# Side-chain replacements in a minibinder against an Imm8 family immunity protein

The starting design was a 72-residue minibinder aimed at an Imm8 family immunity protein from the Sinorhizobium/Ensifer group. All structures and binding effects here were predicted from modelled interfaces, not measured.

Target sequence: MKASYHGYRILDHDKQGAGWQPDDPEDFEFSIDFYAGSGCGADAFAAEVCSPRRFLKKHATSLCSPQGVLIMPSFDLVALNNFLRELCEGTEAQTWDALALKLNATGRWEFAHRT

Starting binder: MLSPAEEFQKRFLETIGEILKEAYSNKNPDEVAEKAVEILDDLYREHKEQIGSDIIAVSSEQRESFLKKIRQ

Predicted complex (target, then binder):
């Protein structure tokens, strides 16, 4: 089976406007959920999105969050959406749980703790 | 077996690791970050040409392992 992509959502309250852009398109970070499913709905996968400059500054001085990171050289939400679609629709496995665990490498699956 | 995307993740993290080792040797992190973006331009261009995207996915596990290695 292949994952279906159901969009993404920016989680940061001050960054959810349709026209939002960072002050510097090469120095930014924001959190997302992206949604993928197998036809009965979608599960959430949590990821951070940041520029390379922001990634380096955070790792030089502080600890990072426990979720996966998408590193995007310049702010481009169209490119982000296209990437997430290709990631999900290009992922294949025998069961949803196996498929979701593959996506878990990129975005933390909301049910990753379930046995 | 590494996919093209996984190969670029590895190359990206290795390059970042060398840059961060220099930062931990008394350099300003902002200056290191600016220099790093210039150094990584060719990797992003090559990644985009081969995969159709310049976005690099790094798992939390890869990032944690990488940080432990460079901060020793």
């Amino acid at each position: 089976m292949k994952a279906s992509y159901h969009g993404y959502r920016i989680l940061d309250h001050d960054k959810q406007g349709a026209g939002w852009q960072p002050d510097d398109p090469e120095d930014f970070e924001f959190s997302i959920d992206f949604y993928a499913g197998s036809g009965c709905g979608a599960d959430a996968f949590a990821a951070e999105v940041c520029s390379p400059r922001r990634f380096l500054k955070k790792h030089a001085t502080s600890l990072c969050s426990p979720q996966g990171v998408l590193i995007m050289p310049s702010f481009d939400l169209v490119a982000l959406n296209n990437f997430l679609r290709e990631l999900c629709e290009g992922t294949e496995a025998q069961t949803w749980d196996a498929l979701a665990l593959k996506l878990n490498a990129t975005g933390r699956w909301e049910f990753a703790h379930r046995t | 077996m590494l996919s093209p995307a996984e190969e670029f993740q590895k190359r990206f993290l290795e390059t970042i690791g060398e840059i961060l080792k220099e930062a931990y040797s008394n350099k300003n992190p902002d200056e290191v970050a600016e220099k790093a973006v210039e150094i990584l331009d060719d990797l992003y261009r090559e990644h985009k040409e081969q995969i159709g995207s310049d976005i690099i996915a790094v798992s939390s596990e890869q990032r944690e392992s990488f940080l432990k290695k460079i901060r020793q």

The binder's first two helices covered a helical patch on the target, with binder Phe12, Ile16 and Leu20 lying against target Phe55, Leu56, His59 and Ala60. Binder Ile56 and Val58 formed a short strand, hydrogen-bonded through the backbone to target Ile71 and Val69. From the third helix, binder Arg63 reached the backbone of target Ser65 and Gln67.

A script chose the replacements, all in the binder. Each variant was made from and compared with the best design so far, called the reference.

## Glu34Asp

In the predictions, Glu34Asp appeared neutral for binding. Glu34, in helix 2, had formed a salt bridge with target Arg53, whereas the shorter aspartate held no steady contact. Binder Leu20 also lost contact with target His59 and Ala60. The bridge seemed dispensable, and the starting design remained the reference.

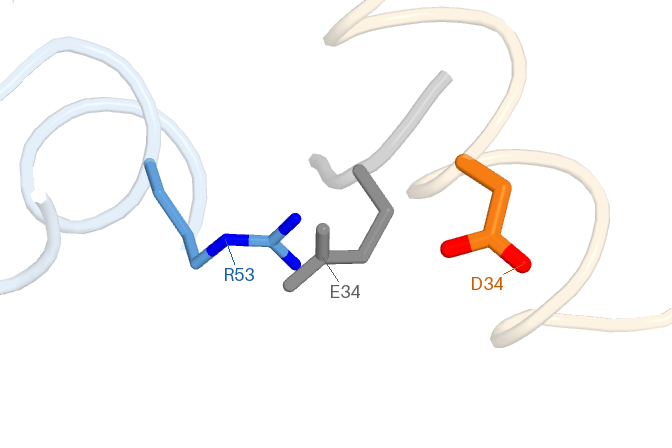
Glu34Asp beside target Arg53, with the old side chain gray, the new one orange and target residues blue. The close-ups each come from a single predicted structure, whose polar contacts are dashed; only those that persist from model to model count as bonds in the text.

## Ile16Lys

With Ile16Lys, predicted affinity worsened sharply. Ile16, in helix 1, had rested on target Phe55 and Leu56, and the variant could not be placed reliably. Burying a charge against these greasy side chains was probably too costly.

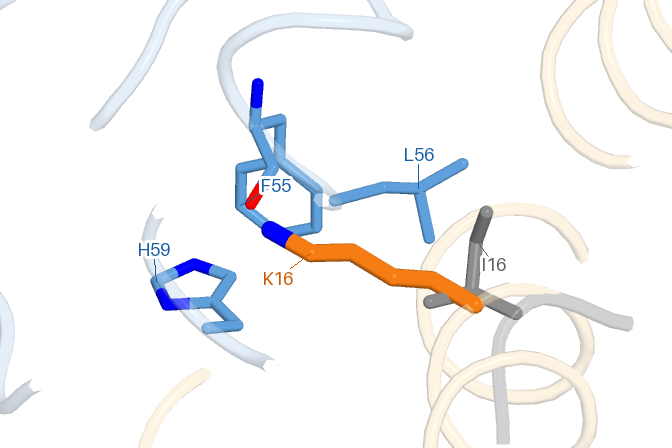
Ile16Lys laid onto the earlier pose, near target Phe55, Leu56 and His59.

## Ile56Tyr

Ile56Tyr was predicted to make a far poorer binder than the reference. Ile56 had paired with target Ile71, but no dependable pose emerged with tyrosine. Since that hydrogen bond used only backbone atoms, the bulky ring may have hindered pairing indirectly.

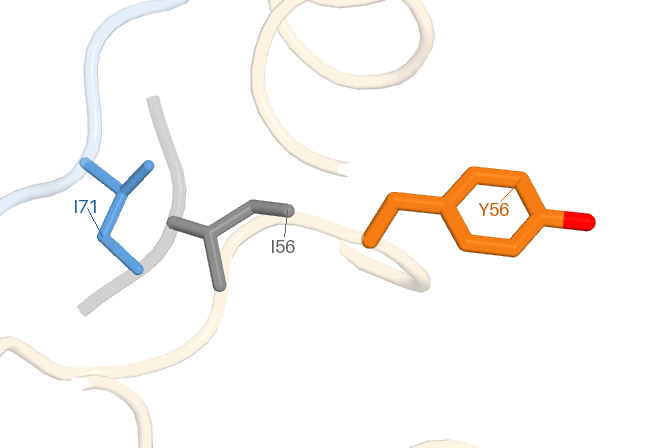
Ile56Tyr laid onto the earlier pose, beside target Ile71.

## Gln9Ala + Ile55Val

As a result of Gln9Ala + Ile55Val, computed affinity increased greatly. Position 9, in helix 1, had no steady target contact before or after. In the loop preceding the strand, Val55 kept isoleucine's contacts with target Met72 and Phe83 and added Leu70. Binder Tyr44 gained a hydrogen bond to the backbone of target Ile71, although binder Asp54 now lay near the like-charged target Asp76.

The smaller valine may have let the loop settle better, but neither replacement was tested alone. This variant became the reference.

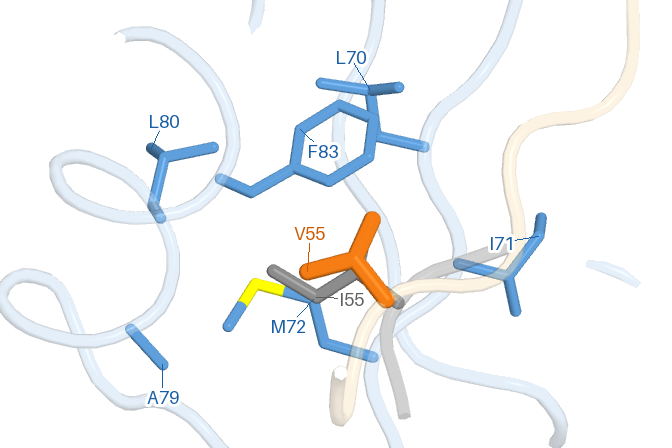
Ile55Val among target Leu70, Met72, Phe83 and their neighbours.

## Asp41Leu

Once Asp41Leu was introduced, binding was expected to decrease. Asp41, in helix 2, had made no steady contact, while leucine reached target Pro73. Despite this and other gains, binder Phe12 lost target Phe55, and binder Tyr44 lost both target Pro52 and its hydrogen bond to target Ile71. The new contact may have come at the expense of better ones, and Asp41 stayed.

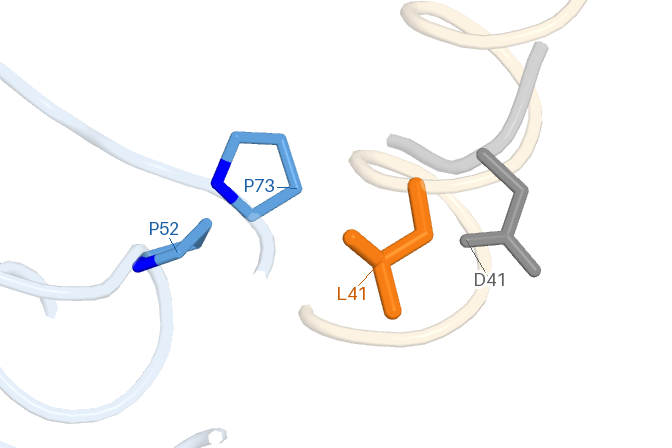
Asp41Leu near target Pro52 and Pro73.

## Tyr44Phe + Asp54Ala + Arg63Val + Arg71Ile

The binder with Tyr44Phe + Asp54Ala + Arg63Val + Arg71Ile was predicted to bind far less avidly than the reference. It had no reliable pose. Phe44 lacked tyrosine's hydroxyl, and Val63 could not reproduce arginine's salt bridge to target Glu48 or its side-chain hydrogen bonds. Ala54 removed a likely repulsion, and binder Arg71 had only grazed the target. No single replacement could be blamed.

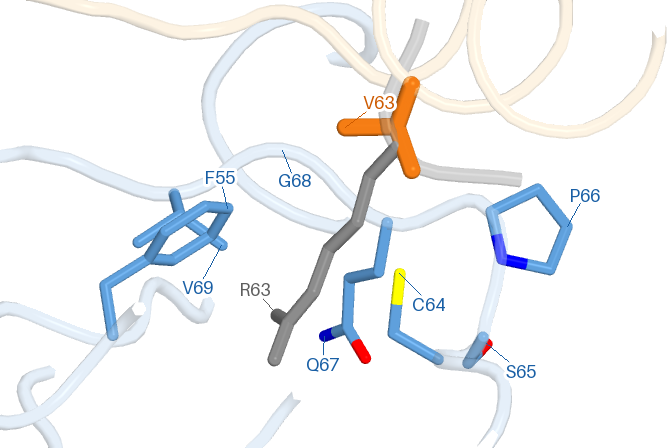
Arg63Val beside target Phe55 and the stretch from Cys64 to Val69.

## Ile19Phe + Val58Tyr + Arg63Phe + Arg71Met

In the predictions, Ile19Phe + Val58Tyr + Arg63Phe + Arg71Met appeared to compromise binding severely. Binder Ile19 had touched target Leu56, and binder Val58 and Arg63 had both leaned on target Val69. Aromatic rings at all three sites might have overcrowded the interface, though without a trustworthy pose that remained a guess.

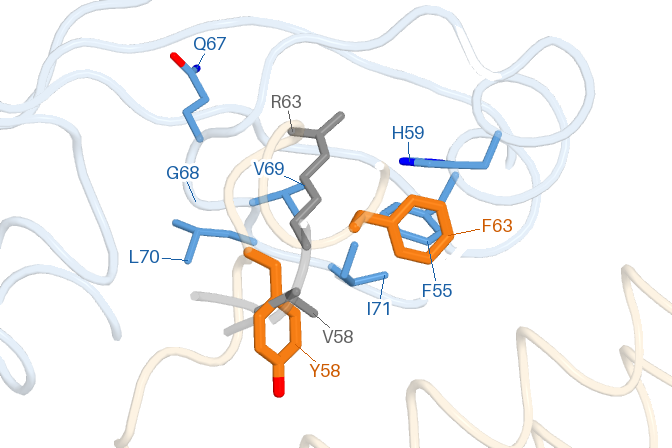
Arg63Phe and Val58Tyr laid onto the earlier pose, near target Phe55, His59, Val69 and Ile71.

## Ile19Val + Asp54Leu + Ile56Trp + Val58Tyr

With Ile19Val + Asp54Leu + Ile56Trp + Val58Tyr, modelled affinity fell steeply. No convincing complex emerged. Val19 shortened a side chain facing target Leu56, and Leu54 removed the charge near target Asp76. The likelier trouble was the large rings at both strand-pairing positions, given the earlier Ile56Tyr result.

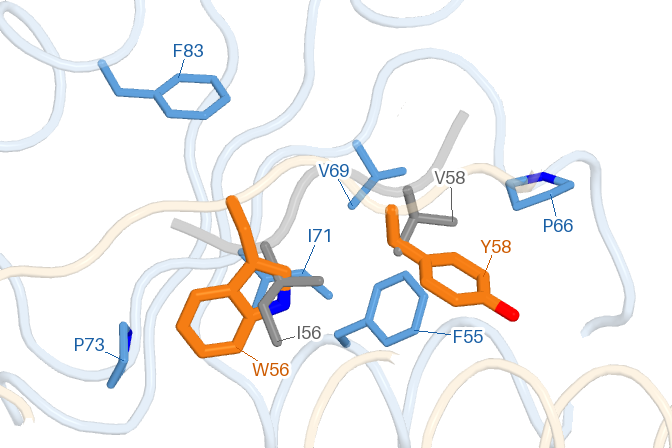
Val58Tyr and Ile56Trp near target Phe55, Val69, Ile71 and Phe83.

## Ile56Gln + Glu64Phe

Ile56Gln + Glu64Phe was predicted to give a much weaker binder than the reference. The pose was again uncertain. Glutamine put a polar side chain on the strand opposite target Ile71, and phenylalanine replaced a helix 3 glutamate that had touched target Pro66. Either could have been responsible.

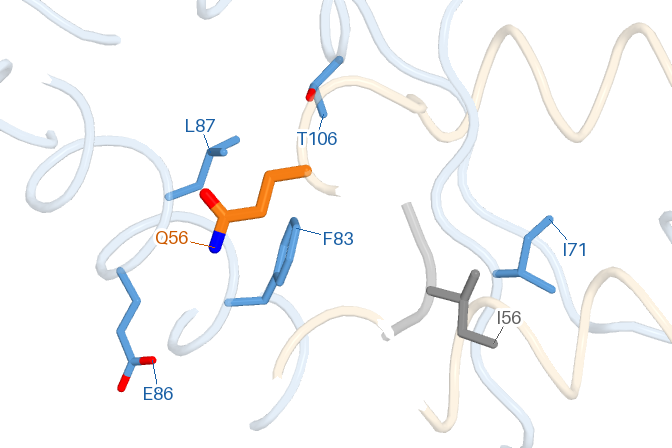
Ile56Gln laid onto the earlier pose, near target Ile71, Phe83 and Leu87.

## Tyr44Met

As a result of Tyr44Met, predicted affinity increased. Tyr44, in helix 2, had touched target Pro52 and Pro73 and hydrogen-bonded to the backbone of target Ile71. Methionine gave up that bond, kept both prolines and added packing against target Ile71 and Met72. Binder Leu40 also reached target Pro52.

A flexible nonpolar chain apparently fitted this patch better than a rigid ring. This variant became the reference.

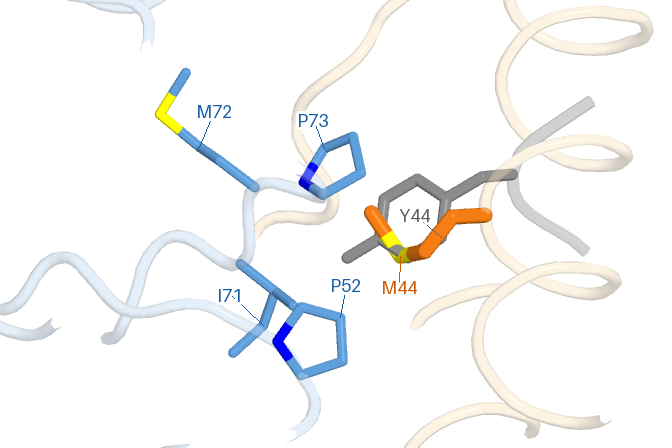
Tyr44Met against target Pro52, Ile71, Met72 and Pro73.

## Asp54Leu + Ile56Arg + Leu67Gln + Ile70Thr

Once Asp54Leu + Ile56Arg + Leu67Gln + Ile70Thr went in, binding was expected to drop far below that of the reference. The variant could not be positioned with confidence. In helix 3, Leu67 had covered target His59, Cys64 and Pro66, and Ile70 had also touched that histidine. Making both polar while putting a charge on the strand plausibly weakened two regions at once.

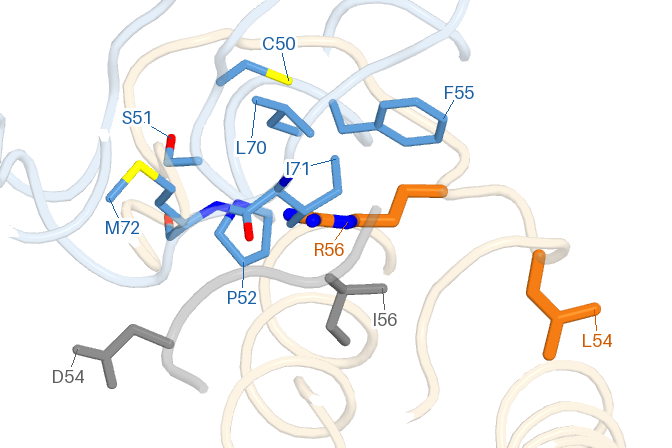
Asp54Leu and Ile56Arg laid onto the earlier pose, near target Pro52, Leu70, Ile71 and Met72.

## Ser59Pro + Arg63Met

The binder with Ser59Pro + Arg63Met was predicted to bind about as avidly as the reference. Pro59, in the loop after the strand, kept serine's contact with target Ala105. Met63 lost the salt bridge to target Glu48 and the hydrogen bond to target Gln67, but packed against target Phe55, Gln67 and Val69. It also removed a positive charge near target Lys58.

These effects may have cancelled, so arginine did not seem essential. The reference was unchanged.

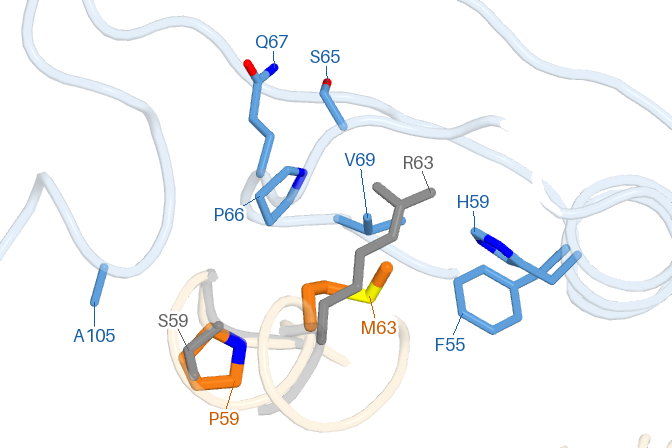
Arg63Met and Ser59Pro near target Phe55, Gln67, Val69 and Ala105.

## Val58Phe + Ser59Lys

In the predictions, Val58Phe + Ser59Lys appeared to impair binding badly. Phe58 kept the backbone bond and packing with target Val69 and added target Ile71, while Lys59 still touched target Ala105. Elsewhere, binder Leu20 lost target His59 and binder Ser60 lost target Gln67. Crowding was possible, but the contacts did not explain so large a drop.

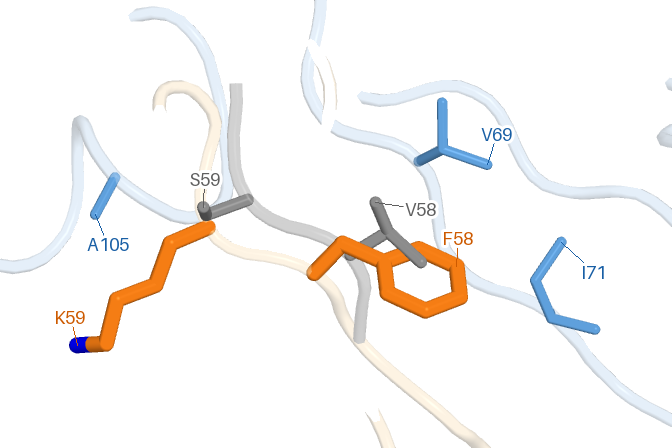
Val58Phe and Ser59Lys beside target Val69, Ile71 and Ala105.

## Ile16Ala + Ala33Ile + Ala36Gly + Val58Ile

With Ile16Ala + Ala33Ile + Ala36Gly + Val58Ile, computed affinity improved. Ala16 kept target Phe55 but gave up target Leu56. That leucine gained binder Leu40 and the new Ile33, where alanine had made no steady contact. Position 36 only brushed it, before and after. Ile58 retained the strand pairing and extended its packing from target Val69 to Ile71.

Helix 2 seemed to take over some of helix 1's packing, though no replacement could be credited alone. This variant became the reference.

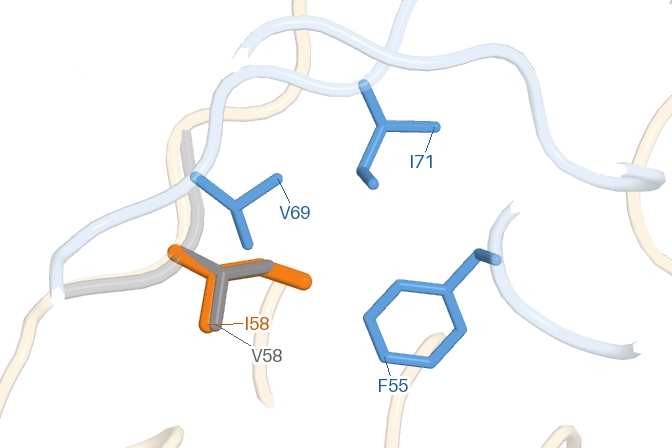
Val58Ile near target Phe55, Val69 and Ile71.

## Asp42Ala + Ile56Met

Asp42Ala + Ile56Met was predicted to be on par with the reference. Position 42, in helix 2, held no steady target contact either way. Met56 preserved the backbone bond to target Ile71, although binder Met44 lost target Met72. Unlike tyrosine, a flexible nonpolar chain seemed acceptable at 56. Neither replacement was kept.

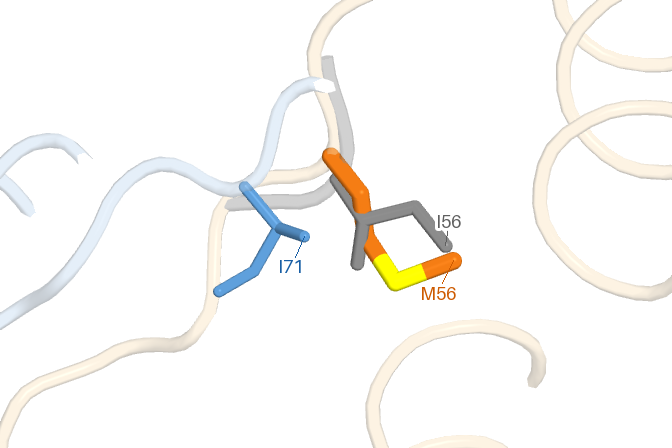
Ile56Met, from the variant with Asp42Ala, beside target Ile71.

## Glu34Asp + Ile56Met

After Glu34Asp + Ile56Met, predicted affinity held. This time Asp34 kept the salt bridge to target Arg53, and Met56 again paired with target Ile71. Binder Val55 gained target Ala79, while binder Met44 lost target Met72. The interface changed little, and the reference stood.

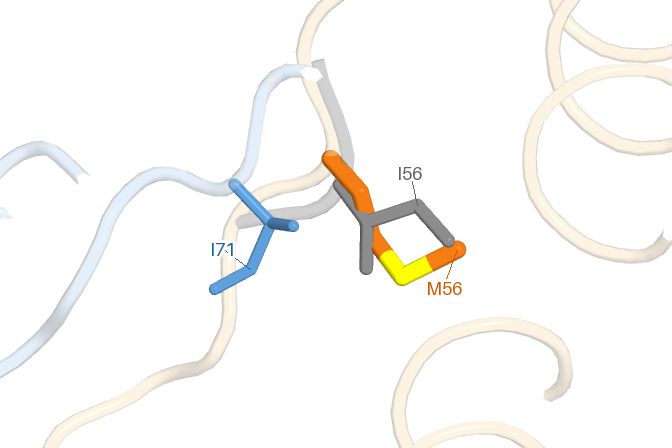
Ile56Met, from the variant with Glu34Asp, beside target Ile71.

## The final design and what the target wants

The best design carried Gln9Ala + Ile16Ala + Ala33Ile + Ala36Gly + Tyr44Met + Ile55Val + Val58Ile. It had a confidently modelled interface and was predicted to bind far better than the start.

Final binder: MLSPAEEFAKRFLETAGEILKEAYSNKNPDEVIEKGVEILDDLMREHKEQIGSDVIAISSEQRESFLKKIRQ

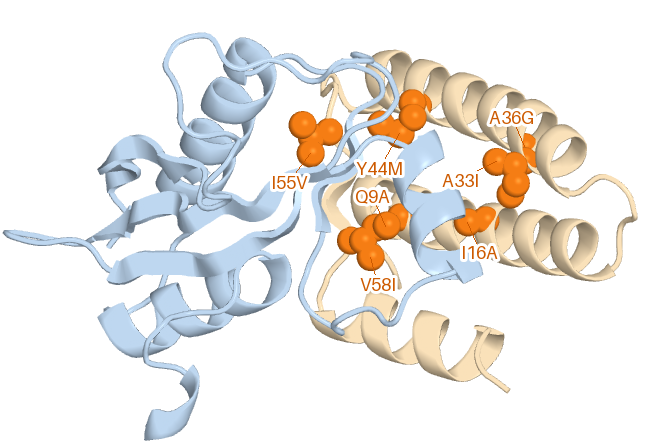
The final complex, with the target pale blue, the binder pale orange and side chains that differ from the start as orange spheres.

The predictions favored a backbone-paired strand against target Val69 and Ile71, with moderately sized nonpolar side chains: isoleucine or methionine at binder position 56, and isoleucine or valine at 58. Nearby, they favored Met44 against target Ile71, Met72 and Pro73, and the design with Val55 against target Leu70, Met72 and Phe83.

They also favored nonpolar cover over target Phe55, Leu56 and His59, supplied by binder Phe12, Ala16, Ile19, Leu20, Ile33, Leu40, Phe66, Leu67 and Ile70. Salt bridges seemed more negotiable, since aspartate served at binder position 34 and methionine, alongside Pro59, served at 63.

The clearest things to avoid were lysine at binder position 16, tyrosine at 56 and, less severely, leucine at 41. Every variant with an aromatic ring at 58, or tryptophan, glutamine or arginine at 56, also fared badly in the predictions, though always alongside other replacements.